# A nanobody against a (+)-neomenthol dehydrogenase-like protein

The target is a (+)-neomenthol dehydrogenase-like protein from Pentapetalae, possibly just one domain of it. The site spans helices, strands and loops, combining hydrophobic side chains with acidic and polar ones.

Target sequence: MAETITTPATNRFAVVTGANKGIGLEICRQLASNGVMVVLTARDEKRGIEAVEKLKASGLSDHVVFHQLDVGEPDSIASLADFIKTQFGKLDILV

Starting nanobody: QVQLVESGGGLVQPGRSLRLSCAASGYTIEYYSVAWYRQAPGKQRELVASILSNGYTNYADSVKGRFTISRDNGKNTVYLQMNSLKPEDTAVYYCNVWEKNYWGQGTQVTVSS

Predicted starting complex, target first:
């Protein structure tokens, strides 16, 4: 459920699924531009890293990290969940 | 072949400093999270510090203000600067690349008079 962001939000964390291109990538750009920490996810690691590079070139690298996610694989979902719990402790936005 | 090699451990007196290095080879760690864990004899392995690809860091409460994690992507290396060492910091320290579950062999840190 996406939330409108008008100013940088301290401790706001988002995961965006299927985010290496198209609407997902633009959502990452908008969230990161508003100070939300964004986990950009994609099934394909290389394409996901390329997407992060595009956002880094736009000056948004401080607010974006990559994590692989295959929504059809329970182990992949569990790995992402453990990462979010360990690194951030919470999740505010899931797209 | 992929290797993570920890170095910089040793025997030091309380109050002194050490700097641990985790050098990766055969694999570029720039886009991944790196963590330092430690395990003392008879205790569970515990997270000490982590650093994400964008520089975001976390620390265990027991080391905040004394330890600093950093990364140098040009050298494919992550560091743990350990200041004001205490005997309770005695452990084998391991580095880990989270997303790939790659581990080093560990480096011993012993803090004793």
């Amino acid at each position: 459920m996406a939330e409108t962001i008008t100013t940088p939000a301290t401790n706001r964390f988002a995961v965006v699924t299927g985010a290496n291109k198209g609407i997902g990538l633009e959502i990452c750009r908008q969230l990161a531009s508003n100070g939300v920490m964004v986990v950009l996810t994609a099934r394909d690691e290389k394409r996901g890293i390329e997407a992060v590079e595009k956002l880094k070139a736009s000056g948004l690298s401080d607010h974006v990290v990559f994590h692989q996610l295959d929504v059809g694989e329970p182990d992949s979902i569990a790995s992402l969940a453990d990462f979010i719990k360990t690194q951030f402790g919470k999740l505010d936005i899931l797209v | 072949q992929v290797q993570l090699v920890e170095s910089g451990g040793g025997l030091v007196q309380p109050g002194r400093s050490l700097r641990l290095s985790c050098a990766a080879s055969g694999y570029t760690i720039e886009y991944y999270s790196v963590a330092w864990y430690r395990q003392a004899p008879g205790k569970q392995r515990e997270l000490v510090a982590s650093i994400l690809s964008n520089g975001y860091t976390n620390y265990a409460d027991s080391v905040k203000g004394r330890f600093t994690i950093s990364r140098d992507n040009g050298k494919n290396t992550v560091y743990l600067q350990m200041n004001s060492l205490k005997p309770e910091d005695t452990a084998v320290y391991y580095c880990n690349v989270w997303e790939k579950n790659y581990w080093g062999q560990g480096t011993q840190v012993t803090v004793s008079s």

All structures and binding changes here are a computational model's predictions, not observations. Residues are numbered sequentially along each chain, not by an antibody scheme. Each candidate carries substitutions in the binder and is compared with the working design, the best so far.

## CDR2 and the CDR1 tyrosines

What does L52N do in CDR2? Predicted affinity decreases sharply. Binder Leu52 rests against target Val65, Phe83, Gln87 and Phe88, while the asparagine candidate has no reliable pose. A polar amide probably suits this largely hydrophobic patch poorly.

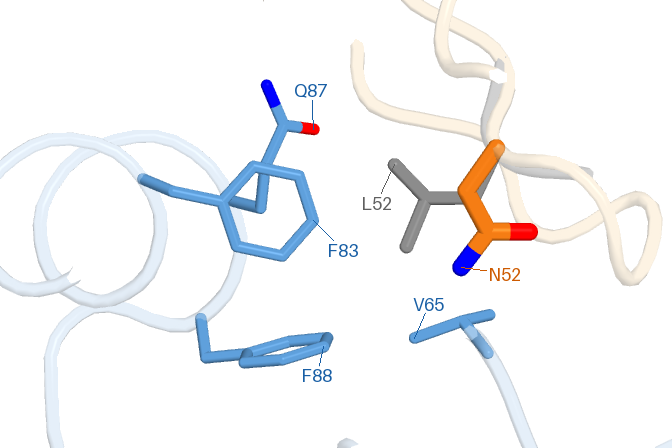
L52N overlaid on the earlier pose near Val65, Phe83, Gln87 and Phe88, with the old side chain gray, the new orange and target residues blue. Dashes in these pictures mark polar contacts in a single prediction; a bond that most other predictions lack is treated as absent in the text.

How does N58S, also in CDR2, fare? It is far inferior by the score. Binder Asn58 hydrogen-bonds to target Gln87, including its backbone. Serine may be too short to do the same, though its placement is uncertain.

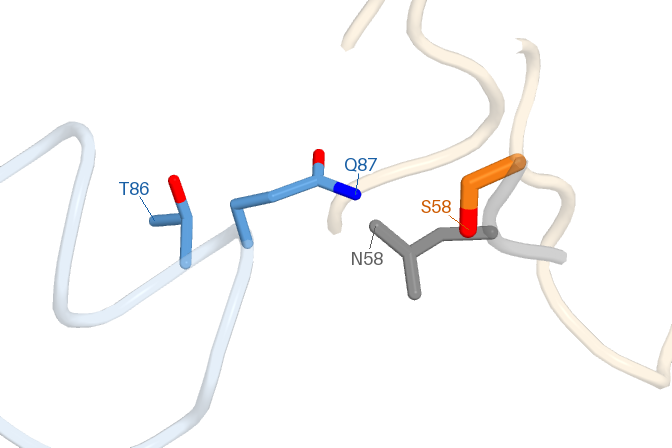
N58S beside target Thr86 and Gln87.

What follows from Y31V with Y32I in CDR1? The pair comes out far behind in the prediction. Binder Tyr31 touches target Ile49 and hydrogen-bonds to Glu53, while Tyr32 lies against Glu45 and bonds to it. Neither replacement has a ring or hydroxyl, and no dependable pose emerges.

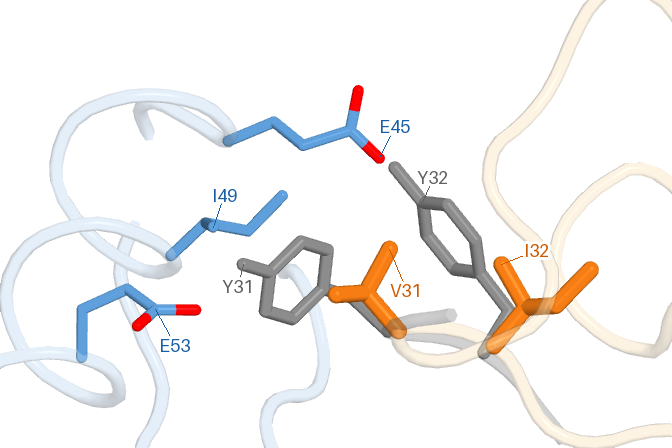
Y31V and Y32I overlaid on the earlier pose, near target Glu45, Ile49 and Glu53.

What about L52Y with N58Y? Predicted affinity decreases greatly. Tyrosines could crowd the patch that leucine fills and disrupt the bonds to target Gln87, but the pose is unresolved and the effects cannot be separated.

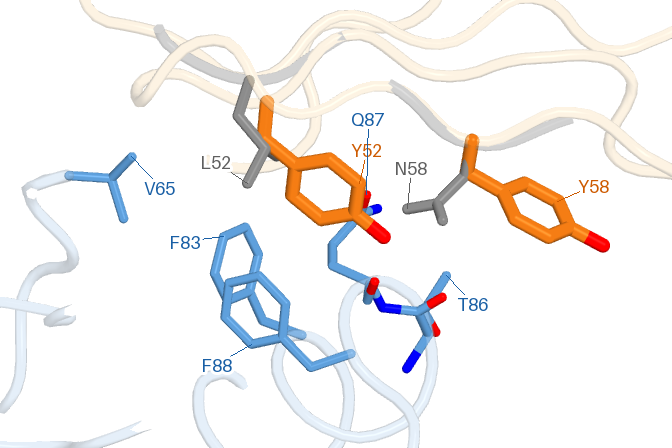
L52Y and N58Y overlaid on the earlier pose, near target Val65, Phe83, Gln87 and Phe88.

How do Y31W and L52F perform together? They are much inferior by the score, with no trustworthy pose. Tryptophan lacks the hydroxyl available to target Glu53, and phenylalanine, though hydrophobic, is bulkier than leucine. Either could be responsible.

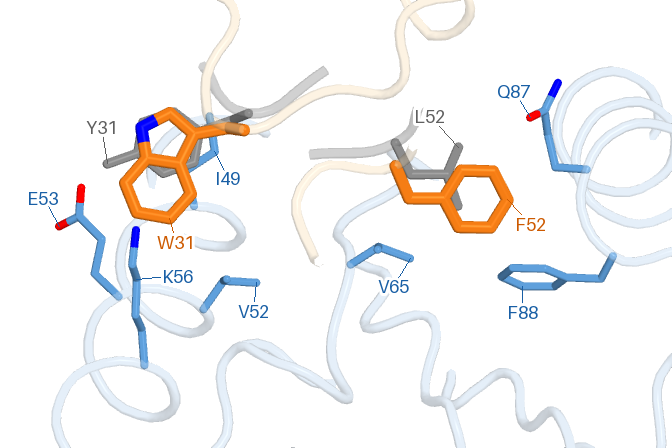
Y31W and L52F with target Ile49, Glu53, Val65 and Phe88.

## Around binder positions 33 and 54

What is the effect of S33G in CDR1? The prediction is essentially unchanged, and serine stays. Binder Ser33 only grazes target Phe83, and glycine makes no lasting contact, so this side chain seems to contribute little.

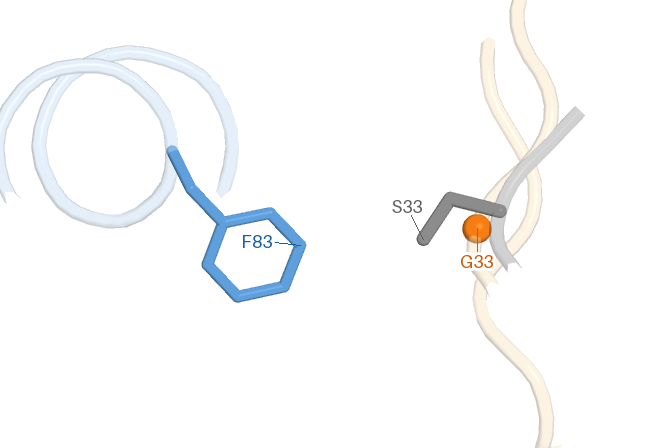
S33G near target Phe83.

Where does Y31E with N54I land? It comes out far behind in the prediction, without a settled pose. Glutamate might repel target Glu53. In CDR2, isoleucine replaces Asn54, which touches target Asp62 and Val65 and hydrogen-bonds to the Asp62 backbone. Neither change is isolated.

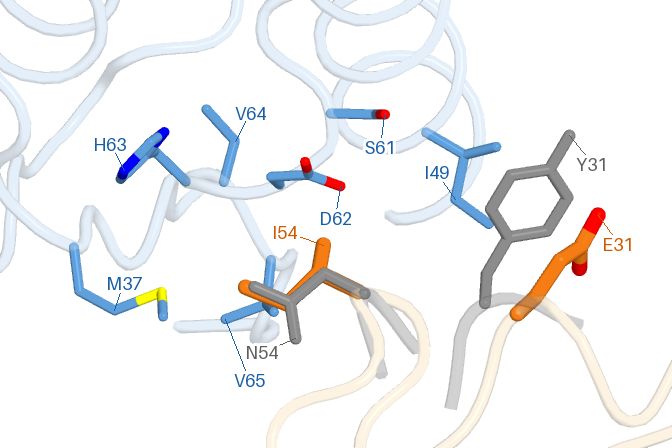
Y31E and N54I overlaid on the earlier pose, near target Ile49, Asp62 and Val65.

## Binder position 56 and its partners

What happens with S50Y and Y56I in CDR2? Predicted affinity decreases steeply. Binder Ser50 hydrogen-bonds to target Gln87, and Tyr56 covers target Met37 and Phe88. The pose becomes uncertain, perhaps from added bulk at one position or the missing ring at the other.

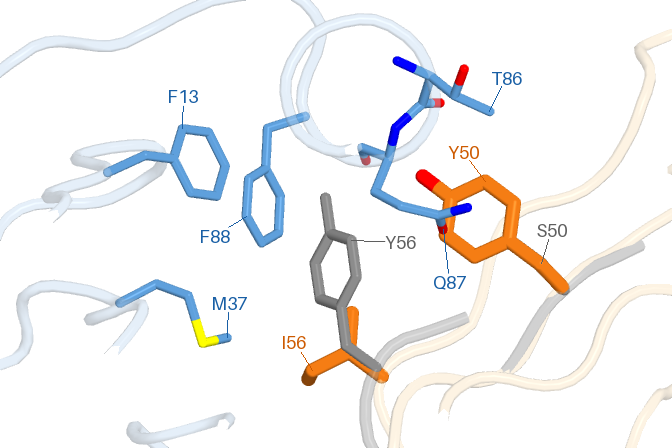
S50Y and Y56I overlaid on the earlier pose, near target Met37, Gln87 and Phe88.

And S50T with Y56Q? This candidate is inferior by the score and cannot be placed reliably. Threonine retains a hydroxyl but adds a methyl, while glutamine offers a polar amide to target Met37 and Phe88, plausibly a poor match.

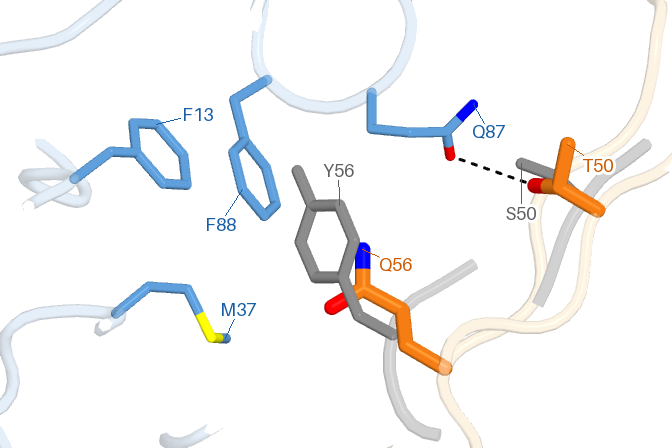
S50T and Y56Q with target Phe13, Met37, Gln87 and Phe88.

How does Y56I do alongside E99Q in CDR3? It comes out behind in the prediction. Binder Glu99, which lies against target His67, loses its charge as position 56 loses its ring. With no convincing pose, either loss could matter.

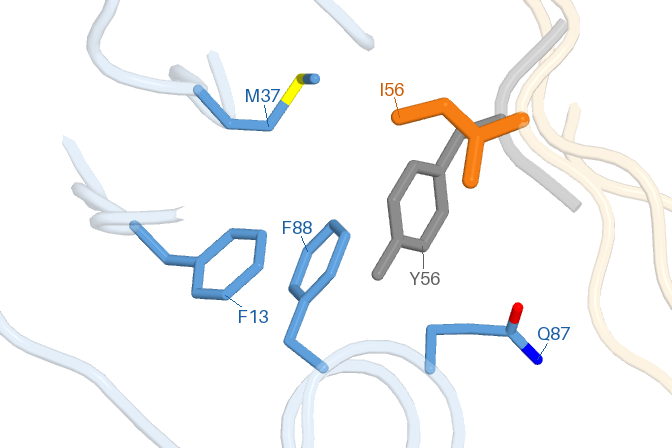
Y56I with target Phe13, Met37 and Phe88.

What comes of N54A with Y56F? Predicted affinity increases greatly, and this becomes the working design. Binder Ala54 gives up the backbone hydrogen bond and sits against target Met37 and Asp62. Phe56 keeps Met37 and Phe88 and also reaches target Phe13. Closer hydrophobic packing may explain the pair's gain.

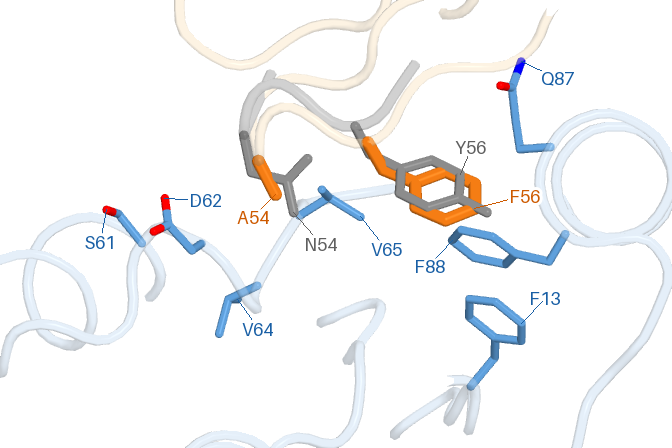
N54A and Y56F with target Phe13, Asp62, Val65 and Phe88.

What does E99Q do alone? It is inferior by the score. Binder Glu99 now only skims target Phe66, His67 and Phe83, whereas glutamine presses against His67 and hydrogen-bonds to the Phe66 backbone. These added contacts do not explain the decline.

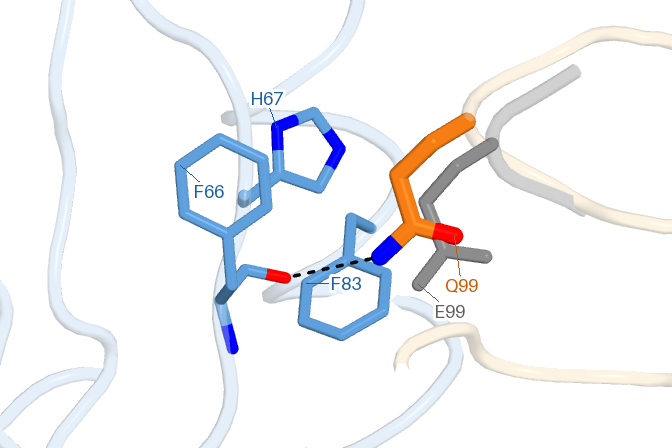
E99Q with target Phe66, His67 and Phe83.

What if A54N restores the asparagine? Predicted affinity decreases markedly, so alanine stays. Asn54 regains target Val65 and the bond to the Asp62 backbone, while binder Glu30 ends up near the like-charged target Glu53. Alanine therefore matters when Phe56 is present, possibly because it seats the binder better or avoids the cost of stripping water from an amide.

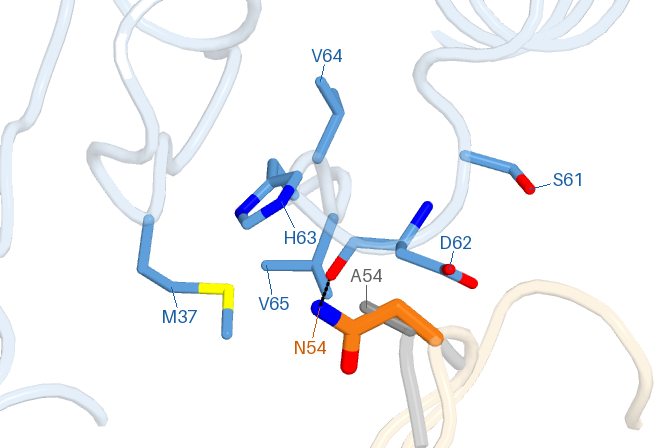
A54N with target Met37, Asp62 and Val65.

How does E30L in CDR1 combine with F56Y? The pair comes out ahead in the prediction and becomes the working design. Binder Glu30 had a salt bridge to target Lys56, whereas leucine just brushes that lysine and Glu53. Binder Tyr56 keeps the same neighbours as phenylalanine. Removing an acid near Glu53 may help, but neither substitution is tested alone.

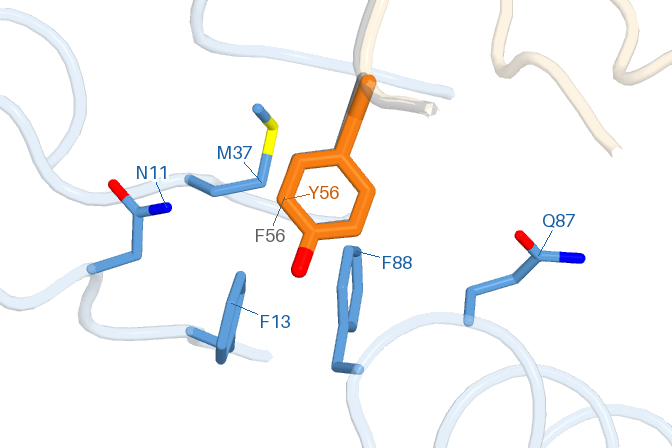
F56Y with target Phe13, Met37 and Phe88.

## CDR1 and CDR3 against the helices

What does Y31F change? The candidate is far inferior by the score and lacks a dependable pose. Only the hydroxyl is removed, which suggests that the hydrogen bond to target Glu53 matters and that a ring against Ile49 is insufficient.

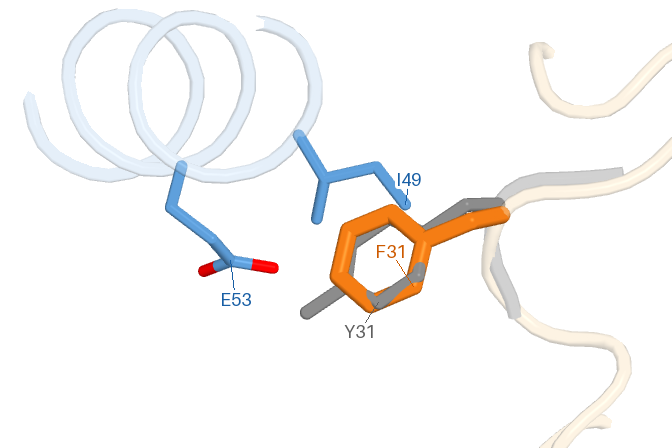
Y31F overlaid on the earlier pose, near target Ile49 and Glu53.

How does W98F fare in CDR3? Predicted affinity increases, and the substitution joins the working design. Like tryptophan, binder Phe98 lies against target Asp82, Phe83 and Thr86, and neighbouring Glu99 now settles against Phe83. The smaller ring may let the loop fit more closely.

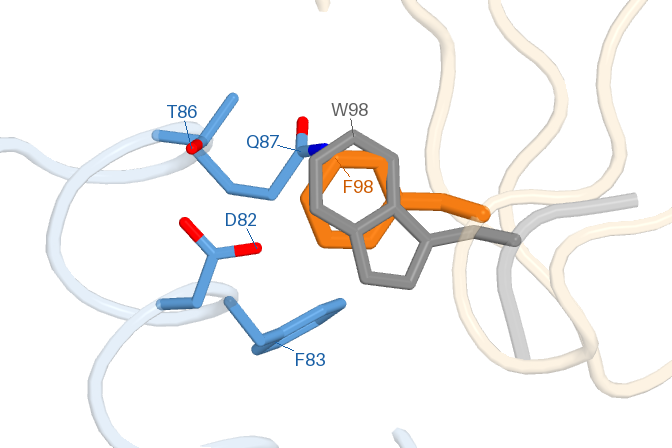
W98F with target Asp82, Phe83 and Thr86.

What results from S33Y with K100Y? The pair comes out far behind in the prediction, with an uncertain pose. One tyrosine adds bulk near target Phe83. The other removes the positive charge of CDR3's Lys100, which forms a salt bridge with target Glu45.

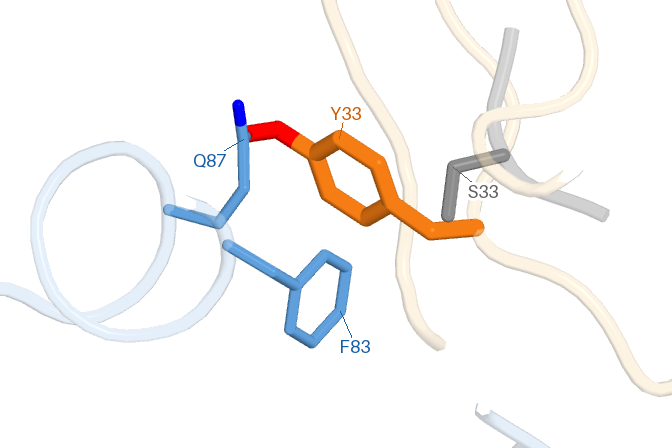
S33Y with target Phe83 and Gln87.

What about Y32R with N58L? Predicted affinity decreases heavily, and no firm pose emerges. Arginine could in principle pair with target Glu45 but lacks tyrosine's ring, while leucine's side chain cannot hydrogen-bond to target Gln87. Their separate effects are unknown.

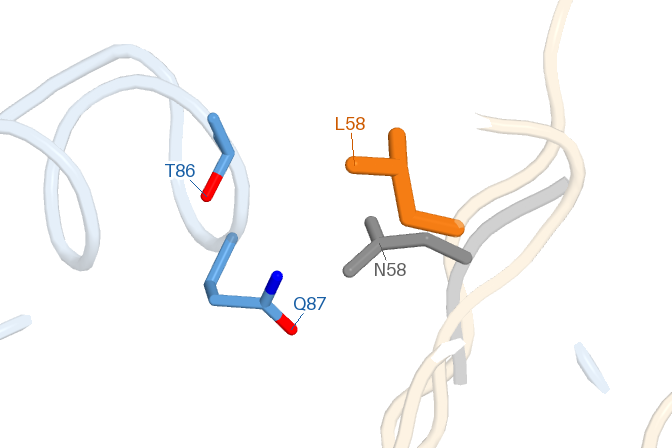
N58L with target Thr86 and Gln87.

How does S33Y do alone? It is far inferior by the score, again without a reliable pose, so the earlier drop need not involve Lys100. Since glycine is tolerated here, the space beside target Phe83 is probably too tight for a ring.

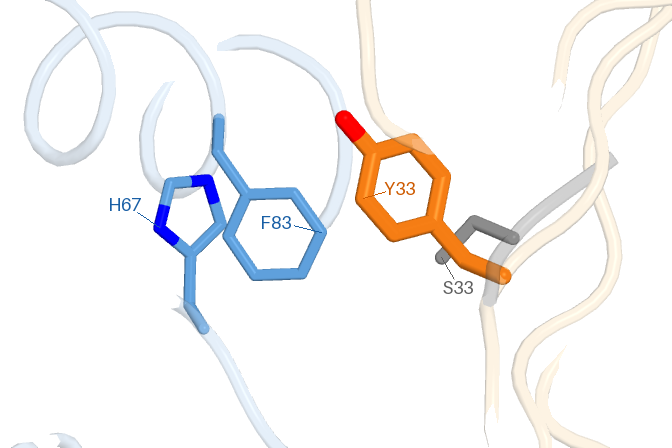
S33Y with target His67 and Phe83.

## The whole interface

The best design overall carries E30L, N54A and W98F, with position 56 back to tyrosine. It comes out far ahead of the start in the prediction, and its interface is modelled with confidence.

Final nanobody: QVQLVESGGGLVQPGRSLRLSCAASGYTILYYSVAWYRQAPGKQRELVASILSAGYTNYADSVKGRFTISRDNGKNTVYLQMNSLKPEDTAVYYCNVFEKNYWGQGTQVTVSS

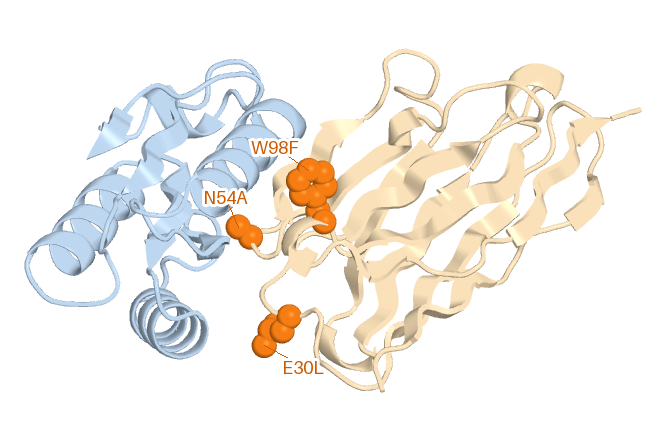
The final complex, with the target pale blue, the binder pale orange and side chains that differ from the start as orange spheres.

What does this target want from a binder? The predictions favor well-fitted hydrophobic side chains: Leu52 against target Val65, Phe83 and Phe88, a small Ala54 beside target Met37, and phenylalanine rather than tryptophan at 98. At binder position 56, they favor tyrosine or phenylalanine over target Phe13, Met37 and Phe88.

They also favor keeping particular polar partners, most clearly Tyr31 for target Glu53 and Asn58 for target Gln87. Binder Ser50 bonds to Gln87 too, and Tyr32 and Lys100 engage target Glu45, though these three are changed only in pairs. Position 33 does best small, 99 prefers glutamate to glutamine, and 30 can do without its salt bridge.

The predictions argue against asparagine at 52 or 54, serine at 58, a bulky ring at 33 and loss of the hydroxyl at 31. An extra hydrogen bond is no guarantee of gain, since both Asn54 and Gln99 add one while predicted affinity decreases.